Mutating an antibody Fv against a PTS EIIB domain

The target is a PTS EIIB type-2 domain-containing protein from Aeromicrobium.

Target sequence: MNEKLLVVCGTGMGSSMILKMMVDQVVGAQKLPFDVSSDLASGARSSGADVIVAGLDLAPTLTNVPATVIGIKNILDKAEIASALEEYLASKSDGED

Starting Fv, numbered sequentially along each chain: VH: QVQLQQSGAELVKPGASVKLSCKASGYTFTDDPIYWVKQRPGQGLEWIGEIYPDKGDTNFNEKFKSKATLTVDKSSSTAYMQLSSLTSEDSAVYYCTRGYPMKYWGQGTLVTVSA VL: DIQMTQSPASLSVSVGETVTITCRASENIIKSLAWYQQKQGKSPQLLVYAASKLKDGVPSRFSGSGSGTQYSLKINSLQSEDFGSYYCQHSAELPYTFGGGTKLEIK

Every structure and effect on binding described here comes from calculation, not experiment.

1. Problem: Heavy-chain Y52 hydrogen-bonds to the target's K31 backbone and rests on P33. Heavy-chain D54 lies against target M1, heavy-chain R98 pairs with target E96, and light-chain E93 grazes target A29. What do heavy-chain Y52W, D54F and R98H do with light-chain E93V? Solution: Predicted affinity decreases sharply, and no reliable complex emerges. Two larger side chains may crowd the target, and histidine probably cannot replace arginine's salt bridge. The starting design remains the reference.

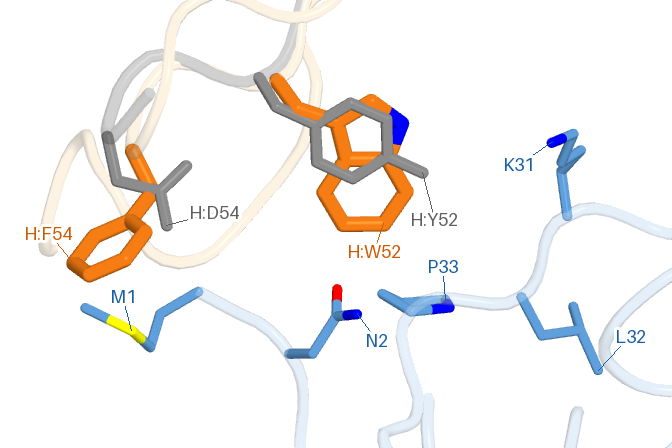
Heavy-chain Y52W and D54F on the reference pose near target M1, K31 and P33, with old side chains gray, new ones orange and target residues blue. Dashes in these pictures mark polar contacts in a single prediction; the description keeps to bonds found in a majority of the models.

2. Problem: Heavy-chain T30 shares a backbone hydrogen bond with target M1, while light-chain S32 hydrogen-bonds to target Q30 and E86. How does heavy-chain T30S fare with light-chain S32Y? Solution: The pair is strongly disfavored by the calculation, which cannot place the Fv with confidence. A backbone bond should survive the loss of a methyl group, so the likelier cause is a tyrosine ring where only serine fits.

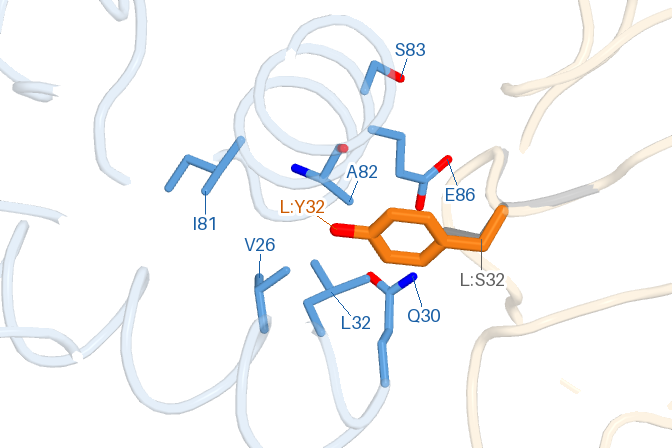
Light-chain S32Y on the reference pose near target Q30, A82 and E86.

3. Problem: Heavy-chain D31 bonds backbone to backbone with target M1. Light-chain I30 leans on target K78, A79 and A82, light-chain S32 bonds to target Q30 and E86, and light-chain S91 has a backbone bond with that Q30. What follows from heavy-chain D31S with light-chain I30G, S32T and S91R? Solution: The set is predicted to be highly deleterious, leaving no dependable pose. Glycine presumably gives up the helix contact, while threonine and arginine may crowd target Q30.

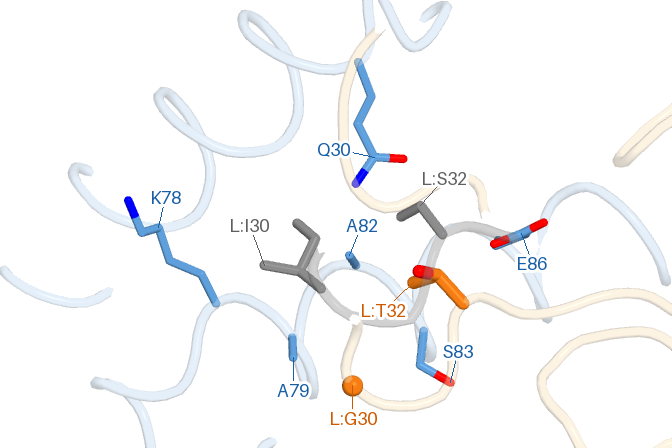
Light-chain S32T and I30G near target Q30, K78, A82 and E86.

4. Problem: Heavy-chain Y100 hydrogen-bonds to target E86 and presses against E86, L89 and A90. Heavy-chain T30 and Y52 bond to the backbone of target M1 and K31, respectively, and light-chain K31 skims target S83 and E86. What about heavy-chain T30S, Y52F and Y100Q with light-chain K31S? Solution: Predicted affinity increases greatly, and this becomes the reference. Heavy-chain S30 keeps its bond, F52 rests on target K31, and heavy-chain Q100 and light-chain S31 make only glancing contact. Heavy-chain P101 settles on target E86 and A90, and light-chain Y49 also reaches E86, although light-chain S32 loses its bond there. Removing the ring at heavy-chain 100 may let the helix seat better, but no mutation is isolated.

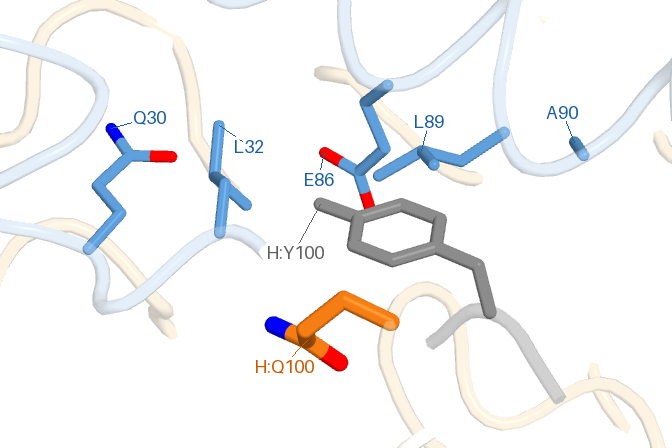
Heavy-chain Y100Q near target L32, E86, L89 and A90.

5. Problem: Light-chain I30 lies against target K78 and A79, and light-chain Y96 hydrogen-bonds to the target's Q30 backbone. What is the effect of light-chain I30D and Y96R? Solution: The variant is superior by the score and becomes the reference. Both new residues keep those contacts, and heavy-chain Y104 picks up a bond to the target's S93 backbone. Aspartate may suit the positive charge of target K78, though no salt bridge appears. Arginine may suit the backbone carbonyl of target Q30, at the end of a helix. Either could supply the gain.

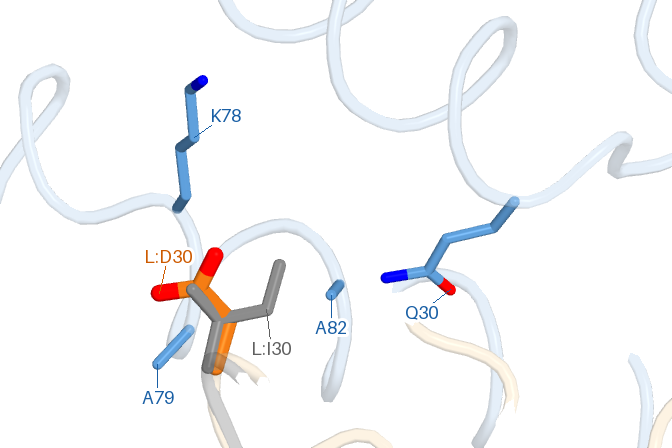
Light-chain I30D near target K78, A79 and A82.

6. Problem: Heavy-chain S30 bonds through its backbone to target M1, and light-chain S31 just brushes target A79. What happens with heavy-chain S30T and light-chain S31A? Solution: The pair is predicted to be neutral, so the reference stays. Both contacts persist, although heavy-chain K103 loses its salt bridge to target D97. Neither mutated position seems to depend much on which of these small side chains it carries.

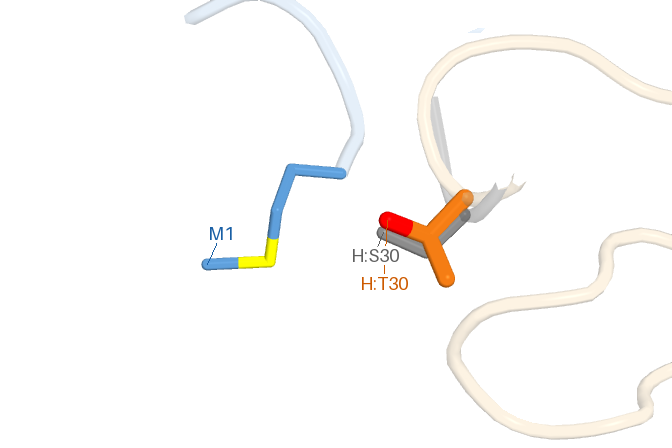
Heavy-chain S30T beside target M1.

7. Problem: In the reference, heavy-chain Q100 touches target L32 and light-chain A50 sits against target S83. How do heavy-chain Q100M and light-chain A50H compare? Solution: They are computed to be very unfavorable. Yet methionine reaches target L32, P33 and L89, while histidine meets target A82 and S83 and hydrogen-bonds to E86. Elsewhere, heavy-chain D32 loses a salt bridge to target K92, and heavy-chain F52 leaves target K31. The added bulk may shift the Fv, but the contacts do not readily explain so large a drop.

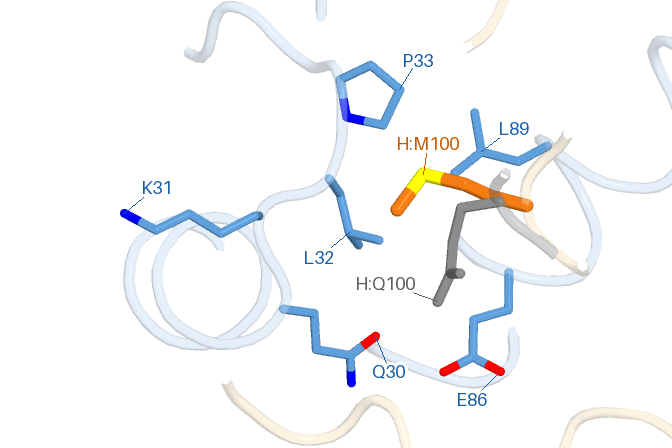
Heavy-chain Q100M near target L32, P33 and L89.

8. Problem: Heavy-chain S30 and D31 bond to the target's M1 backbone, heavy-chain P101 rests on target E86 and A90, and light-chain R96 bonds to the target's Q30 backbone. What comes of heavy-chain S30T, D31S and P101G with light-chain R96Y? Solution: The variant is far inferior by the score, and it docks differently. Heavy-chain T30 has no stable partner, heavy-chain S31 meets target S37 and S38, and heavy-chain G101 and light-chain Y96 end up by target M17. That threonine and tyrosine both fit the original site earlier, so suspicion falls on the lost proline or aspartate.

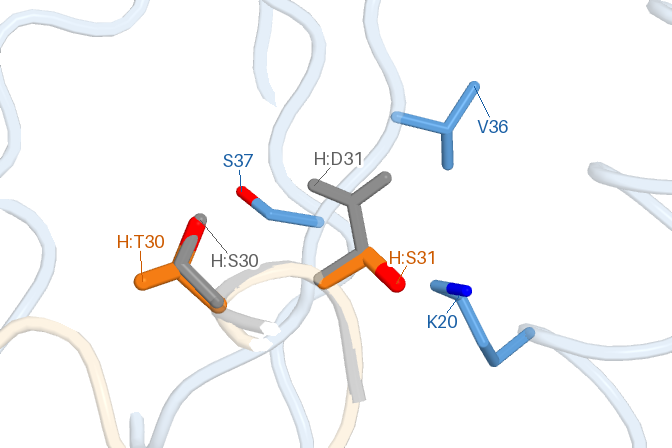
Heavy-chain D31S and S30T near target K20, V36 and S37, with the reference Fv overlaid on the variant's pose.

9. Problem: Heavy-chain F52 covers target K31 and P33. Heavy-chain K103 hydrogen-bonds to target S93 and forms salt bridges with D94 and D97. What do heavy-chain F52Y and K103Q do? Solution: Predicted affinity decreases steeply, with no trustworthy pose. Tyrosine was accommodated in the starting design, so removing a positive charge beside two target aspartates is the more plausible cause.

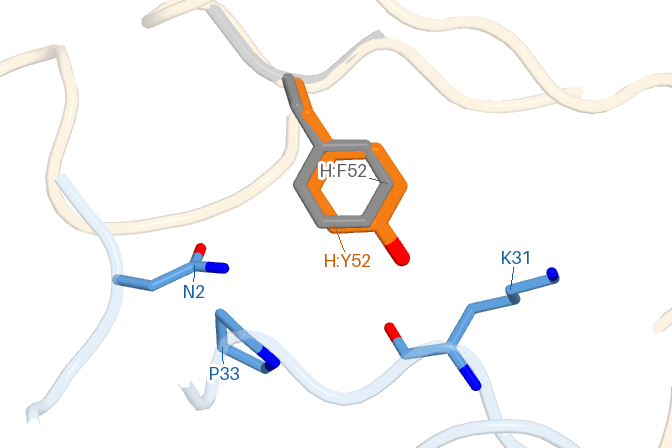
Heavy-chain F52Y on the reference pose near target K31 and P33.

10. Problem: Light-chain S32 hydrogen-bonds to target Q30, which light-chain S91 only grazes. What results from light-chain S32Q and S91L? Solution: The calculation heavily disfavors them and settles on no clear arrangement. Both replacements are larger than serine, so space around target Q30 is probably tight, even for a side chain that can still hydrogen-bond.

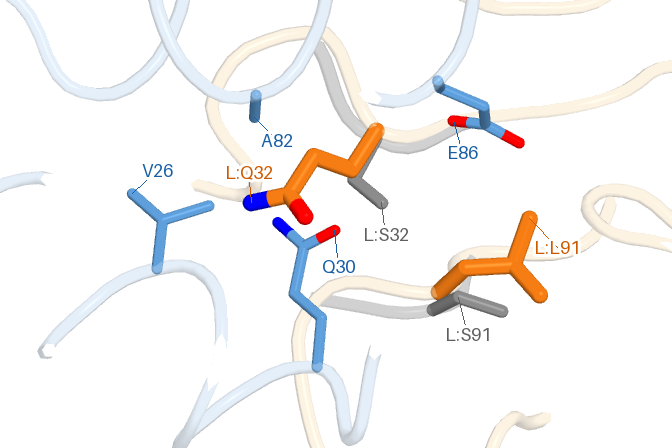
Light-chain S32Q and S91L on the reference pose near target Q30, A82 and E86.

11. Problem: Heavy-chain R98 forms a salt bridge with target E96, and light-chain S91 lies at the edge of target Q30. How does heavy-chain R98N fare with light-chain S91H? Solution: This step is predicted to be severely deleterious, and the binding mode becomes uncertain. Asparagine lacks arginine's charge and reach, while histidine brings a ring into an apparently narrow space. Either might be responsible.

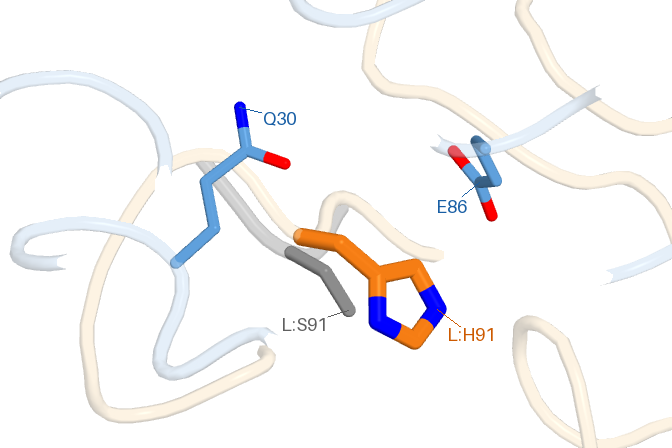
Light-chain S91H on the reference pose near target Q30 and E86.

12. Problem: Heavy-chain Q100 touches target L32, and heavy-chain K103 engages target S93, D94 and D97. Light-chain D30 meets target K78 and A79, with light-chain S31 brushing A79. What about heavy-chain Q100Y and K103A with light-chain D30Y and S31A? Solution: The set is computed to be unfavorable. Heavy-chain Y100 bonds to target Q30 and contacts L32, E86 and L89, and the light-chain replacements keep their neighbors. Heavy-chain A103 has no lasting contact, and the bridge from heavy-chain D32 to target K92 disappears. Lost charge pairs probably contribute, though a pose survives here without the lysine, so its loss alone may not explain step 9.

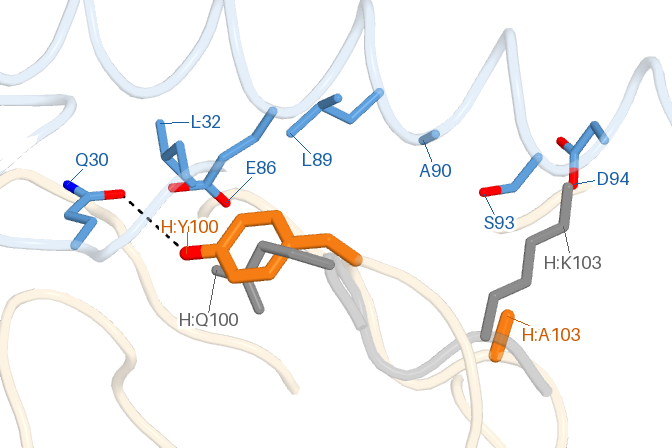
Heavy-chain Q100Y and K103A near target Q30, E86, S93 and D94.

13. Problem: Light-chain S32 and R96 both hydrogen-bond to target Q30, the arginine to its backbone. What is the effect of light-chain S32W and R96I? Solution: Predicted affinity decreases markedly, and no convincing complex forms. Tryptophan is likely too large for the serine's place, and isoleucine's side chain cannot donate a hydrogen bond.

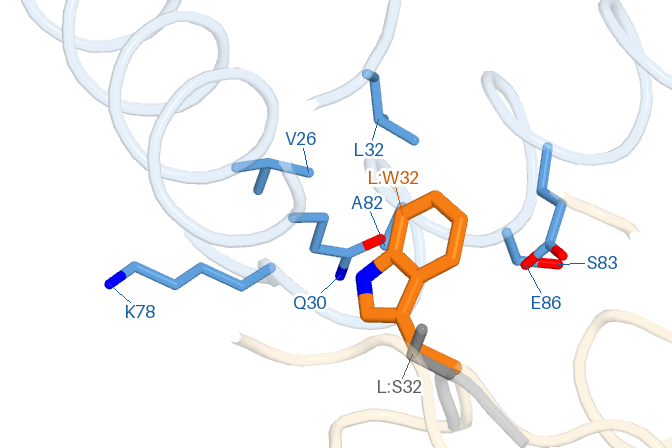
Light-chain S32W on the reference pose near target Q30, A82 and E86.

14. Problem: Heavy-chain D54 touches target M1. Heavy-chain P101 and light-chain Y49 both lie on target E86 and A90, with the tyrosine also on target E87. Light-chain R96 bonds to the target's Q30 backbone. What follows from heavy-chain D54A and P101L with light-chain Y49R and R96N? Solution: By the score this variant is much inferior, and its placement is unreliable. Although arginine complements glutamate in charge, replacing both rings may spoil the surface that fits this helix. The other two mutations could also contribute.

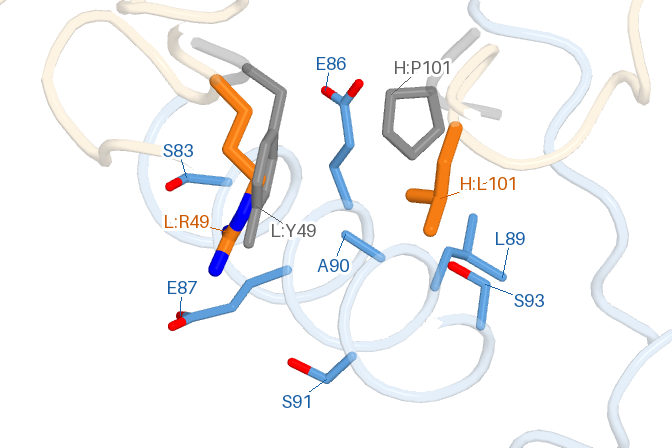
Heavy-chain P101L and light-chain Y49R on the reference pose near target E86, E87 and A90.

15. Problem: With heavy-chain D54 against target M1 and light-chain R96 bonded to the target's Q30 backbone, what do heavy-chain D54Q and light-chain R96N do? Solution: They are computed to be strongly unfavorable, again without a credible pose. Asparagine can donate a hydrogen bond but may be too short to reach where tyrosine and arginine do. An effect of the heavy-chain mutation cannot be excluded.

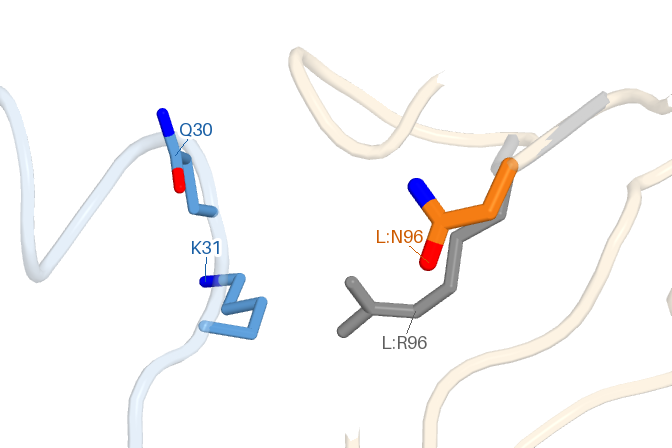
Light-chain R96N on the reference pose near target Q30 and K31.

16. Problem: Heavy-chain P101 rests on target E86 and A90, and light-chain A50 on target S83. Light-chain S91 and A92 skim target Q30, with A92 also near target A29. How does heavy-chain P101L fare with light-chain A50V, S91N and A92S? Solution: The calculation disfavors the set by a wide margin and finds no firm pose. Every replacement adds bulk, which may hold the target away, and losing proline may also loosen the heavy-chain loop.

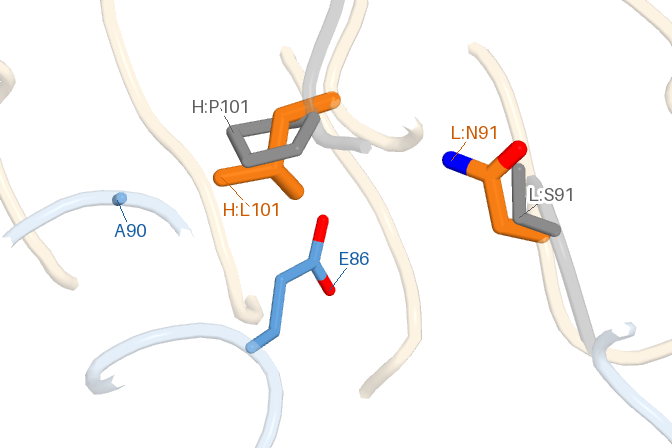
Heavy-chain P101L and light-chain S91N on the reference pose near target E86 and A90.

17. Problem: Heavy-chain Y104 hydrogen-bonds to target D97 and the S93 backbone. Light-chain D30 touches target K78 and A79, light-chain S31 brushes that A79, and light-chain R96 bonds to the target's Q30 backbone. What happens with heavy-chain Y104H and light-chain D30S, S31T and R96L? Solution: Predicted affinity decreases drastically, and the complex cannot be modelled with confidence. Histidine may fall short of tyrosine's partners and leucine has no side-chain donor, so hydrogen bonds in two separate regions are probably lost.

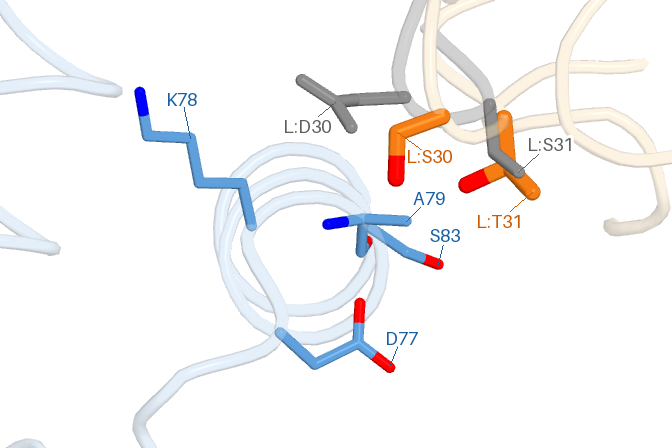
Light-chain D30S and S31T on the reference pose near target K78, A79 and S83.

The best design is the reference from step 5, with heavy-chain T30S, Y52F and Y100Q and light-chain I30D, K31S and Y96R. Its modelled interface is confident, and its predicted affinity is far above that of the start.

Final sequence: VH: QVQLQQSGAELVKPGASVKLSCKASGYTFSDDPIYWVKQRPGQGLEWIGEIFPDKGDTNFNEKFKSKATLTVDKSSSTAYMQLSSLTSEDSAVYYCTRGQPMKYWGQGTLVTVSA VL: DIQMTQSPASLSVSVGETVTITCRASENIDSSLAWYQQKQGKSPQLLVYAASKLKDGVPSRFSGSGSGTQYSLKINSLQSEDFGSYYCQHSAELPRTFGGGTKLEIK

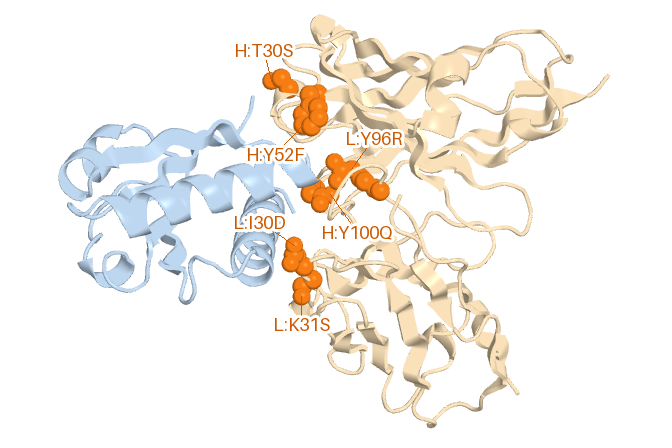
The final complex, with the target pale blue, the Fv pale orange and side chains that differ from the start as orange spheres.

What does this target want from a binder? Since mutations always come in groups, the preferences at single positions are inferences. Along the target's acidic tail, the predictions favor positive charges and long hydrogen-bond donors: heavy-chain R98 for target E96, and heavy-chain K103 and Y104 for target S93 to D97. On the helix carrying target E86, E87 and A90, they favor the rings of heavy-chain P101 and light-chain Y49, with light-chain K53 pairing with target E87 and a small alanine at light-chain 50.

Around target Q30, they favor serines at light-chain 32 and 91 and a long donor at light-chain 96, with arginine in the best design. That design also puts heavy-chain F52 on target K31 and P33, heavy-chain Q100 by target L32, heavy-chain D54 by target M1 and light-chain D30 by target K78. Heavy-chain 30 appears to accept serine or threonine, and light-chain 31 serine or alanine.

The predictions argue against enlarging the serines near target Q30, shortening the donor to its backbone, replacing heavy-chain P101 or removing the positive charges facing the tail. They also warn against adding bulk just to gain contacts, since a side chain can touch more of the target in a design that scores worse.